# Mutating a nanobody against a plasmid maintenance system killer protein

The starting design is a 119-residue nanobody (VHH) that rests against its target, a plasmid maintenance system killer protein from Actinomycetes, using CDR2, CDR3 and part of the framework. Nothing here is measured: every structure and every outcome is computed.

Target sequence: MEAGMLLIYDNEGLRRLAVDAAFRPIEWEPDLVRSYRQKLQSLFAARDREDLRQVASLDLRAENGRDGTRCSIRLVNGSRLLLTFDDSKTDQVTVVAIVGSSMREAAS

Starting nanobody: EVQLVESGGGLVQAGGSLRLSCAASGFTFSSYAMGWYRQAPGKQRVVVASILRSGFTFYPDSVKGRFTISRDNAKNTVYLQMNSLKPEDTAVYYCAKLEIGFGLTPAHWGQGTQVTVSS

Here is the predicted structure of the unmutated complex.
């Protein structure tokens, strides 16, 4: 029986970006959106965090946090996807935010 | 209206430390992610620290282990503790209020504070 990770999205924009191909937010470069969607496929295919740790192209890294559950993976152009894991639900990951220097600035 | 006022910049020798502060007003501070960015001459602004409402922090490799972002929601203030400073850290540092929509996108900026690190 093959099981992949359940992805929980911290906000509707991240979920919509993952599932709605017609959704094109102004503030994000197309290459960044494509990279995000590709990396989500890698998350779907993994059974747990240990599987993700073995995928070199993801470059899974621990970020500052009390319990080591806050991590990130590589996107394009120096951007990263922030993730939170739950030690009590090892087949689940929360998609928290995209961060990095390649994002467009909001108008101001 | 949103106001962000940075302070704490200055001249420091390599290996030294500085602590930047950003006083925020005009919005519900605790409801938003905040960030510190820097801009060296001729370059675009790049993130050096982000802190989410949850306390989740992020740093690029160039500053990880040396810089620490923190926030005090009671004082509407975000901080950047910079240790082991290097000449390449020389830049104008900006505080930013981040939008929570589709990702962390800077929506408002402070005026910036100059940090100069000499050898």
């Amino acid at each position: 029986m093959e099981a992949g990770m359940l992805l929980i999205y911290d906000n509707e924009g991240l979920r919509r970006l993952a599932v709605d191909a017609a959704f094109r937010p102004i503030e994000w470069e197309p290459d960044l959106v494509r990279s995000y969607r590709q990396k989500l496929q890698s998350l779907f295919a993994a059974r747990d965090r240990e599987d993700l740790r073995q995928v070199a192209s993801l470059d899974l890294r621990a970020e500052n946090g009390r319990d080591g559950t806050r991590c990130s993976i590589r996107l394009v152009n120096g951007s990263r996807l922030l993730l939170t894991f739950d030690d009590s639900k090892t087949d689940q990951v929360t998609v928290v935010a995209i961060v990095g220097s390649s994002m467009r600035e909001a108008a101001s | 209206e949103v106001q962000l006022v940075e302070s704490g910049g200055g001249l420091v020798q390599a290996g030294g430390s500085l602590r930047l502060s950003c006083a925020a007003s005009g919005f519900t501070f605790s409801s938003y992610a905040m960030g510190w960015y820097r801009q060296a001459p001729g370059k675009q602004r790049v993130v050096v620290a982000s802190i989410l409402r949850s306390g989740f922090t992020f740093y690029p490799d160039s500053v990880k282990g040396r810089f620490t972002i923190s926030r005090d929601n009671a004082k509407n203030t975000v901080y950047l503790q910079m240790n082991s400073l290097k000449p390449e850290d020389t830049a104008v540092y900006y505080c930013a209020k981040l939008e929570i929509g589709f990702g962390l996108t800077p929506a408002h900026w402070g005026q910036g504070t100059q940090v100069t690190v000499s050898s």

Numbering runs sequentially along each chain and follows no antibody scheme.

In CDR2, Phe56 lies against target Glu63, Arg70, Leu82 and Val96, and Phe58 against target Glu63, Arg80, Leu82 and Val99. The backbones of binder Ser54 and Gly55 hydrogen-bond to target Arg70. In CDR3, Phe102 meets target Gly13, Phe23, Pro25 and Trp28, Leu104 pairs its backbone with that of target Ile98, and Thr105 touches target Glu27. Framework Val47 covers target Gly100, while framework Asp61 and Lys64 form salt bridges with target Arg61 and Glu63, respectively.

## Variant 1: p.Phe58Trp

With p.Phe58Trp in CDR2, the modelled interface improves. Tryptophan keeps the contacts with target Glu63, Leu82 and Val99, and trades Arg80 for Gly100 in this model. Its larger ring probably covers this partly hydrophobic surface more fully. Binder Phe102 also picks up target Leu17. This variant becomes the working design.

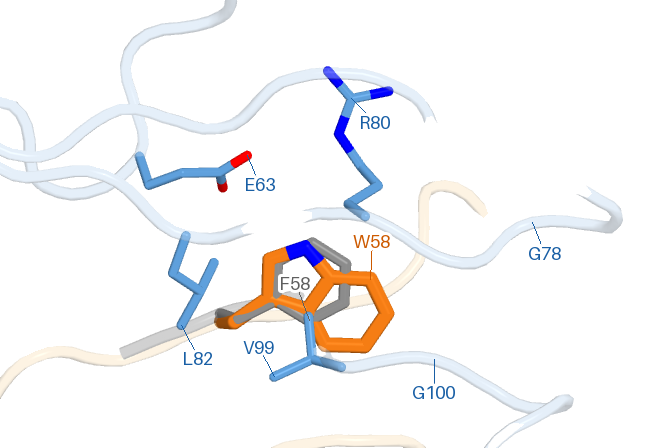
The p.Phe58Trp site, with the old side chain in gray, the new one in orange, and target residues including Glu63, Leu82, Val99 and Gly100 in blue. Dashes in these pictures mark polar contacts in a single prediction; the text follows the consensus of the predictions, so the two can differ.

## Variant 2: p.Ser54Thr, p.Phe56Ile, p.Trp58Tyr

The CDR2 combination of p.Ser54Thr, p.Phe56Ile and p.Trp58Tyr underperforms badly in silico. No reliable pose emerges, so there are no new contacts to read. Shrinking both aromatics around target Leu82 may weaken the loop's footing, but the three effects cannot be separated. The working design stays as it is.

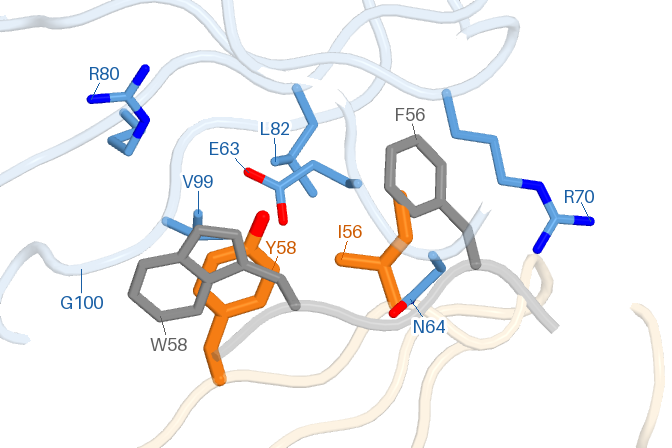
The p.Phe56Ile and p.Trp58Tyr sites beside target Glu63, Arg70, Leu82 and Val99.

## Variant 3: p.Gly55Gln, p.Phe56Trp, p.Thr57His

Together, p.Gly55Gln, p.Phe56Trp and p.Thr57His are strongly disfavored by the calculation. In the working design, Gly55 grazes target Asn64 and Arg70, Phe56 lies against target Leu82 and Val96, and Thr57 hydrogen-bonds to target Asn64. The variant cannot be placed with confidence and is dropped. Three consecutive larger residues may be more than this close-fitting loop can take.

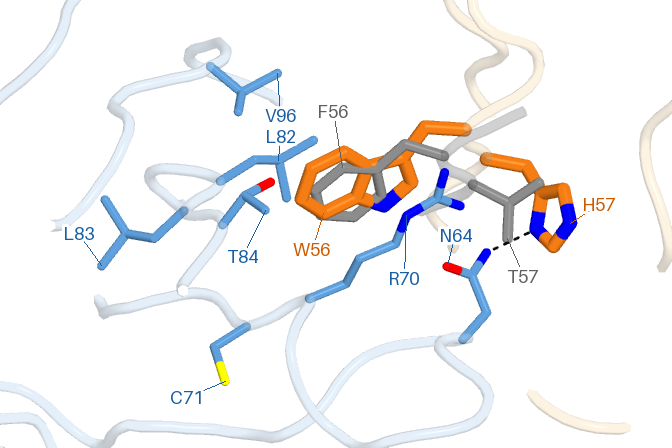
The p.Phe56Trp and p.Thr57His sites with target Asn64, Arg70, Leu82 and Val96.

## Variant 4: p.Ile100Ser, p.Thr105Leu

The CDR3 pair p.Ile100Ser and p.Thr105Leu is superior by the score. Binder Ile100 leans on target Asn11, whereas serine finds no consistent partner here. Position 105 goes the other way: threonine has no stable contact in the working design, but leucine reaches target Glu27, Trp28, Arg104 and Ala106. The added nonpolar surface is a plausible source of the gain, although neither mutation is tested alone. Both are carried forward.

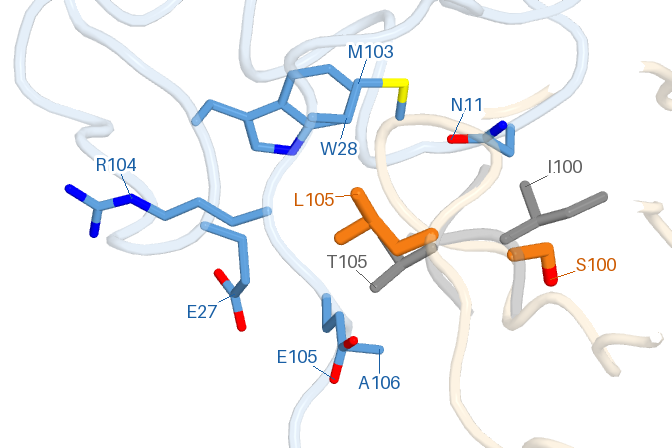
The p.Thr105Leu and p.Ile100Ser sites with target Asn11, Glu27, Trp28, Arg104 and Ala106.

## Variant 5: p.Arg53Glu, p.Gly101Lys, p.Phe102Val

A variant carrying p.Arg53Glu, p.Gly101Lys and p.Phe102Val outperforms the working design in silico. CDR2 position 53 has no lasting target contact with either charge. In CDR3, the backbone hydrogen bond from Gly101 to target Asn11 gives way to one between the backbones of Lys101 and target Gly13. Binder Val102 still meets target Phe23, Pro25 and Trp28, giving up only Gly13.

A compact hydrophobe seems sufficient for this patch and may let the loop settle differently, though the credit belongs to the set. All three join the working design.

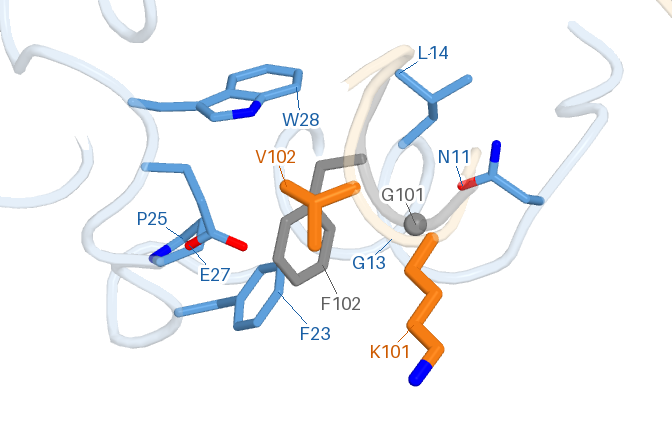
The p.Phe102Val and p.Gly101Lys sites among target Asn11, Gly13, Phe23, Pro25 and Trp28.

## Variant 6: p.Trp58Phe, p.Lys101Gly, p.Val102Gly

Under p.Trp58Phe, p.Lys101Gly and p.Val102Gly, the modelled interface deteriorates. Binder Phe58 lacks tryptophan's contacts with target Glu63 and Gly100, and binder Gly101 loses the bond to target Gly13. Binder Gly102 makes backbone hydrogen bonds to target Asn11 and Ile98 but has no side chain for the aromatic patch. Framework Trp109 also leaves target Met103. The new bonds apparently do not repay these losses, and none of the mutations is kept.

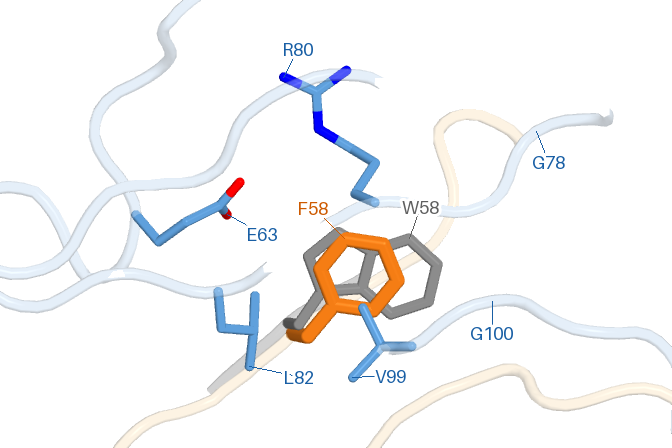
The p.Trp58Phe site facing target Glu63, Arg80, Leu82, Val99 and Gly100.

## Variant 7: p.Val102Ile, p.Gly103Tyr

Combining p.Val102Ile with p.Gly103Tyr gives a variant that is inferior by the score. Locally, CDR3 touches more: Ile102 adds target Gly13 and Leu14, and Tyr103 lies against target Glu27, Trp28, Ile98 and Met103, where glycine only skims the surface. However, framework Tyr37, Arg45 and Trp109 all lose target Met103. The extra bulk may displace that methionine from the framework, which shows why contacts away from a mutation need checking. The pair is set aside.

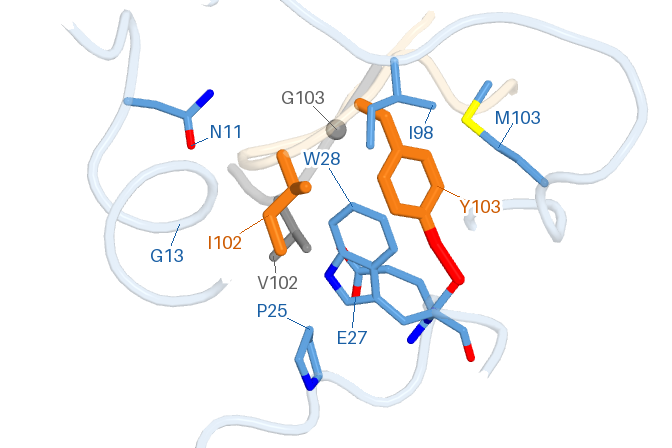
The p.Val102Ile and p.Gly103Tyr sites with target Gly13, Pro25, Trp28, Ile98 and Met103.

## Variant 8: p.Pro106Ile

The CDR3 mutation p.Pro106Ile leaves the score essentially level. Proline just brushes target Met103. Isoleucine contacts target Met103, Arg104 and Glu105 and pairs with the backbone of target Arg104 and Ala106, helped by an amide hydrogen that proline lacks. Elsewhere, binder Lys101 gains a backbone bond to target Asn11, and binder Tyr37 loses target Met103. The contacts do not readily explain why these gains bring no benefit. The working design keeps proline.

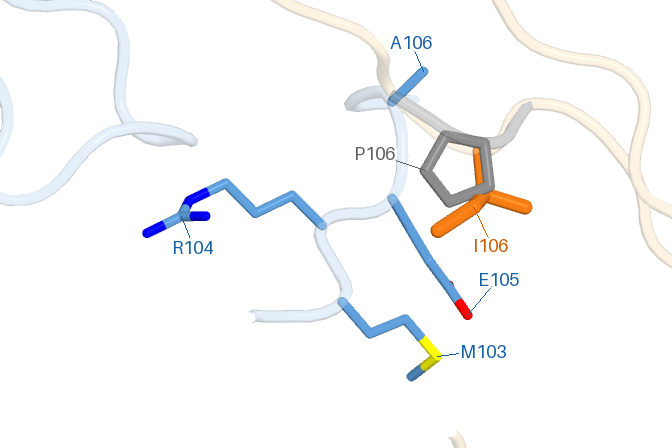
The p.Pro106Ile site alongside target Met103, Arg104, Glu105 and Ala106.

## Variant 9: p.Ser54Tyr, p.Val102Ile, p.Leu105Lys

With p.Ser54Tyr, p.Val102Ile and p.Leu105Lys, the modelled interface deteriorates sharply. Binder Tyr54 loses the backbone bond to target Arg70 and makes only glancing contacts. Binder Ile102 holds the aromatic patch and adds target Gly13, but Lys105 hardly reaches target Glu27 despite their opposite charges. Framework Tyr37 and Arg45 release target Met103, and binder Thr57 loses its hydrogen bond to target Asn64. The damage appears spread across the interface, and the variant is discarded.

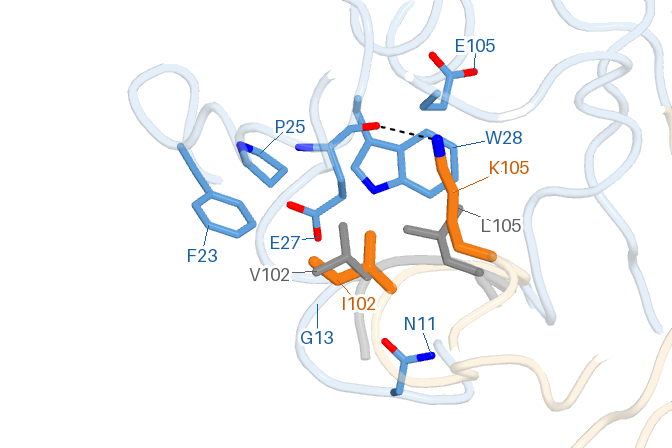
The p.Val102Ile and p.Leu105Lys sites near target Phe23, Pro25, Glu27 and Trp28.

## Variant 10: p.Phe56His, p.Leu104Tyr

The pairing of p.Phe56His and p.Leu104Tyr is far inferior by the score and yields no trustworthy pose. In the working design, Phe56 covers target Leu82 and Val96, while Leu104 sits against target Ala97 and Val99 and bonds to the Ile98 backbone. Histidine may be too polar for the first site, or tyrosine too large for the second. Neither is adopted.

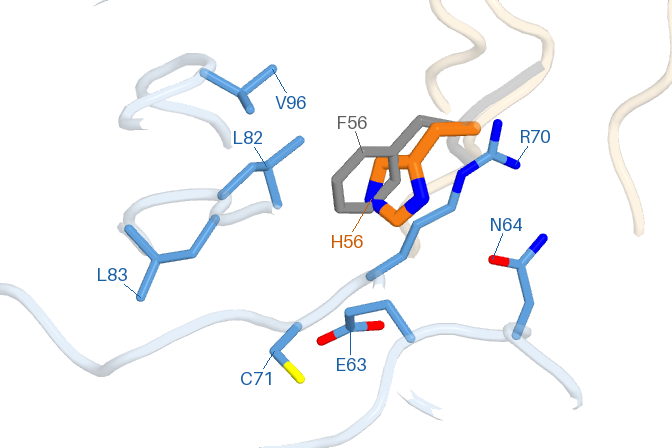
The p.Phe56His site, with the variant overlaid on the working design's pose, near target Glu63, Arg70, Leu82 and Val96.

## Variant 11: p.Ser54Leu

On its own, p.Ser54Leu underperforms in silico. The backbone bond to target Arg70 survives, but binder Thr57 loses its hydrogen bond to target Asn64, and binder Tyr37 loses target Met103. Leucine gains no packing in return, so the larger side chain may simply shift how CDR2 sits. Serine stays.

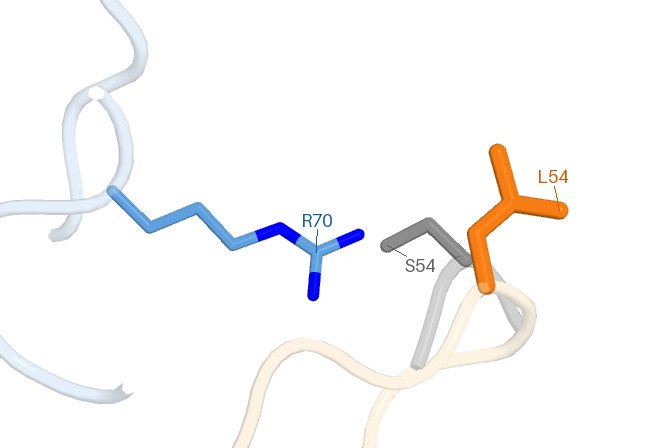
The p.Ser54Leu site next to target Arg70.

## Variant 12: p.Trp58Tyr

The single mutation p.Trp58Tyr is disfavored by the calculation. Tyrosine retains target Arg80, Leu82 and Val99 but misses Glu63 and Gly100, as phenylalanine does in variant 6. Both single-ring aromatics now trail tryptophan in direct comparisons, suggesting that the breadth of the indole matters. The working design retains Trp58.

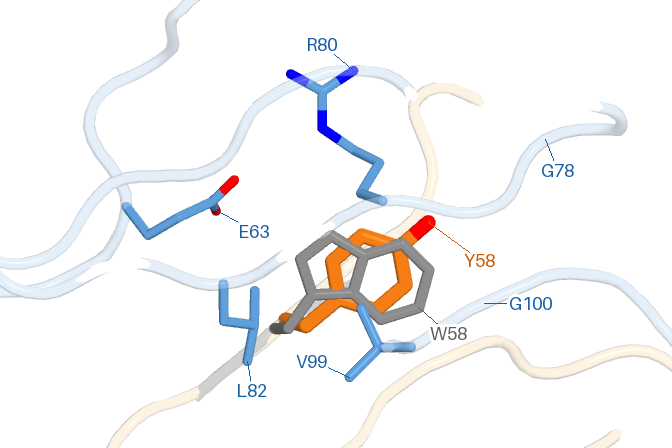
The p.Trp58Tyr site against target Glu63, Arg80, Leu82, Val99 and Gly100.

## Variant 13: p.Ser100Gly, p.Leu104Asp, p.Leu105Val

When CDR3 takes p.Ser100Gly, p.Leu104Asp and p.Leu105Val, the modelled interface deteriorates. In the current working design, the Ser100 backbone bonds to target Asn11; glycine loses that bond while binder Val102 gains one. Binder Asp104 gives up both the packing against target Ala97 and Val99 and the backbone pairing with Ile98. Binder Val105 keeps target Glu27 and adds Trp28, and framework Tyr37 loses target Met103. A carboxylate facing a hydrophobic strand is a likely cost, though it is not isolated here. The working design is unchanged.

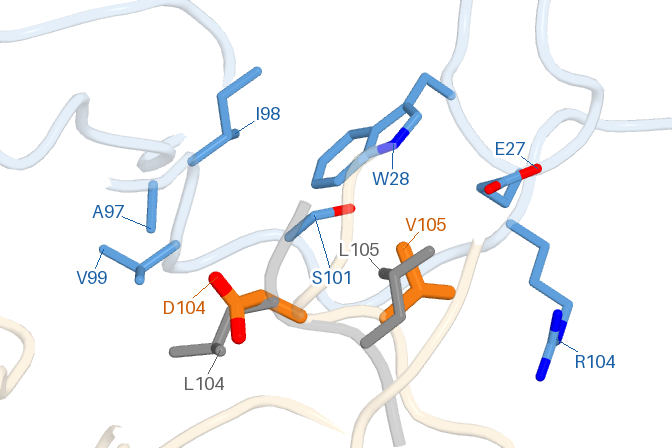
The p.Leu105Val and p.Leu104Asp sites with target Glu27, Trp28, Ala97, Ile98 and Val99.

## Variant 14: p.Ser54Glu, p.Val102Thr, p.Leu105Met

The set p.Ser54Glu, p.Val102Thr and p.Leu105Met underperforms by a wide margin in silico. Its placement on the target is too uncertain for contacts to explain the result. Threonine would bring a hydroxyl to target Phe23, Pro25 and Trp28, and glutamate might disturb the CDR2 turn even with target Arg70 nearby. The set is not retained.

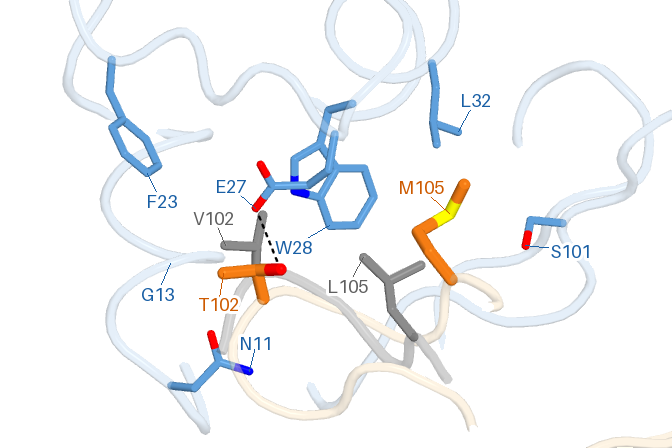
The p.Val102Thr and p.Leu105Met sites with target Gly13, Phe23, Glu27 and Trp28.

## Variant 15: p.Ser100Thr

For p.Ser100Thr, the calculation shows no clear preference. Threonine keeps the backbone bond to target Asn11, and binder Glu99 gains a contact with target Ala106. A bond made by the main chain plausibly tolerates either small polar side chain. The working design continues with serine.

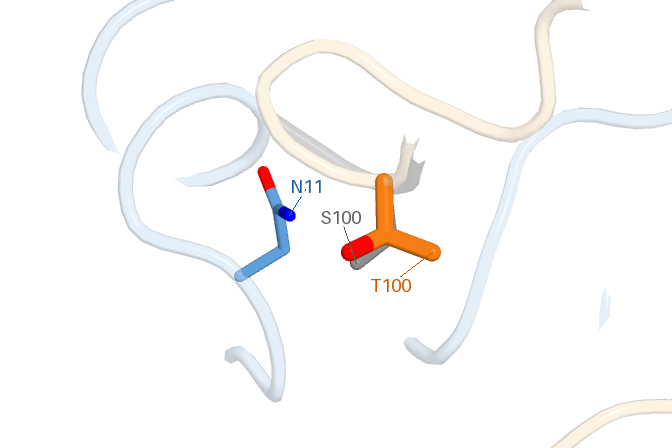
The p.Ser100Thr site beside target Asn11.

## Variant 16: p.Leu52Ala, p.Ser54Gly, p.Gly55Ile

In CDR2, p.Leu52Ala, p.Ser54Gly and p.Gly55Ile are together heavily disfavored by the calculation. Beforehand, binder Leu52 lightly touches target Leu82 and Val96, and the Ser54 and Gly55 backbones hold target Arg70. Afterwards, no dependable pose is found. Branched isoleucine may be unable to adopt the turn that glycine allows, but the other mutations could contribute. None is kept.

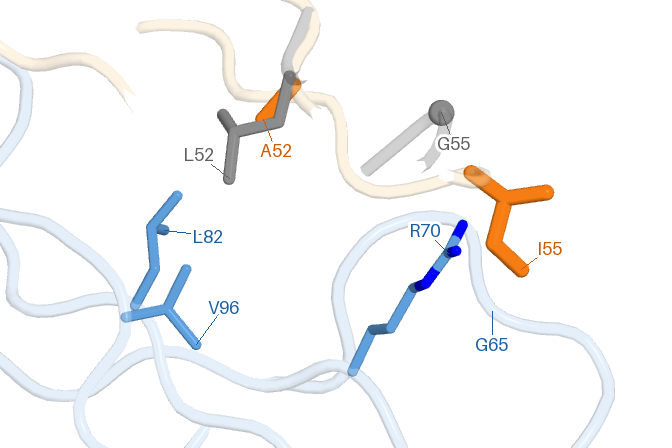
The p.Gly55Ile and p.Leu52Ala sites, with the variant overlaid on the working design's pose, near target Gly65, Arg70, Leu82 and Val96.

## The resulting design

The best design overall is variant 5, which is far superior to the start by the score and has a confidently predicted interface. It carries p.Arg53Glu, p.Phe58Trp, p.Ile100Ser, p.Gly101Lys, p.Phe102Val and p.Thr105Leu.

Final nanobody: EVQLVESGGGLVQAGGSLRLSCAASGFTFSSYAMGWYRQAPGKQRVVVASILESGFTWYPDSVKGRFTISRDNAKNTVYLQMNSLKPEDTAVYYCAKLESKVGLLPAHWGQGTQVTVSS

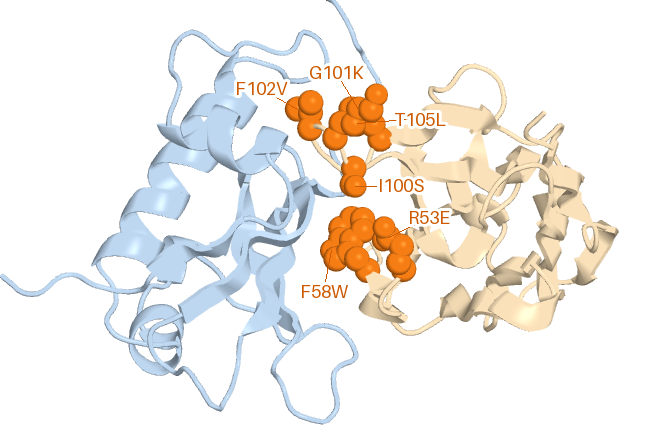
The whole final complex, with the target in pale blue, the binder in pale orange and the side chains that differ from the start as orange spheres.

## What this target wants from a binder

In CDR2, the predictions favor aromatics over the target surface around Leu82, Val96 and Val99. Tryptophan at binder position 58 is the best-supported choice, since single mutations place it above phenylalanine and tyrosine. Binder Phe56 also looks important, although it is only ever replaced alongside other residues. The turn appears best served by small Ser54 and Gly55, whose backbones hold target Arg70, with Thr57 bonding to target Asn64. Every variant that replaces Ser54 is disfavored.

In CDR3, the evidence comes mostly from combined mutations. The calculations favor a compact hydrophobe at 102 for target Phe23, Pro25 and Trp28, leucine at 104 along the target strand around Ile98, and leucine at 105 beside target Glu27. Binder positions 100 and 101 contribute through their backbones, with serine and threonine about equal at 100.

The framework counts too: the favored design keeps Tyr37, Arg45 and Trp109 around target Met103, along with the salt bridges from binder Asp61 and Lys64. The predictions argue against bulk in the CDR2 turn or at binder position 103, against polar or charged replacements at the hydrophobic anchors, and against gaining local contacts at the expense of those elsewhere.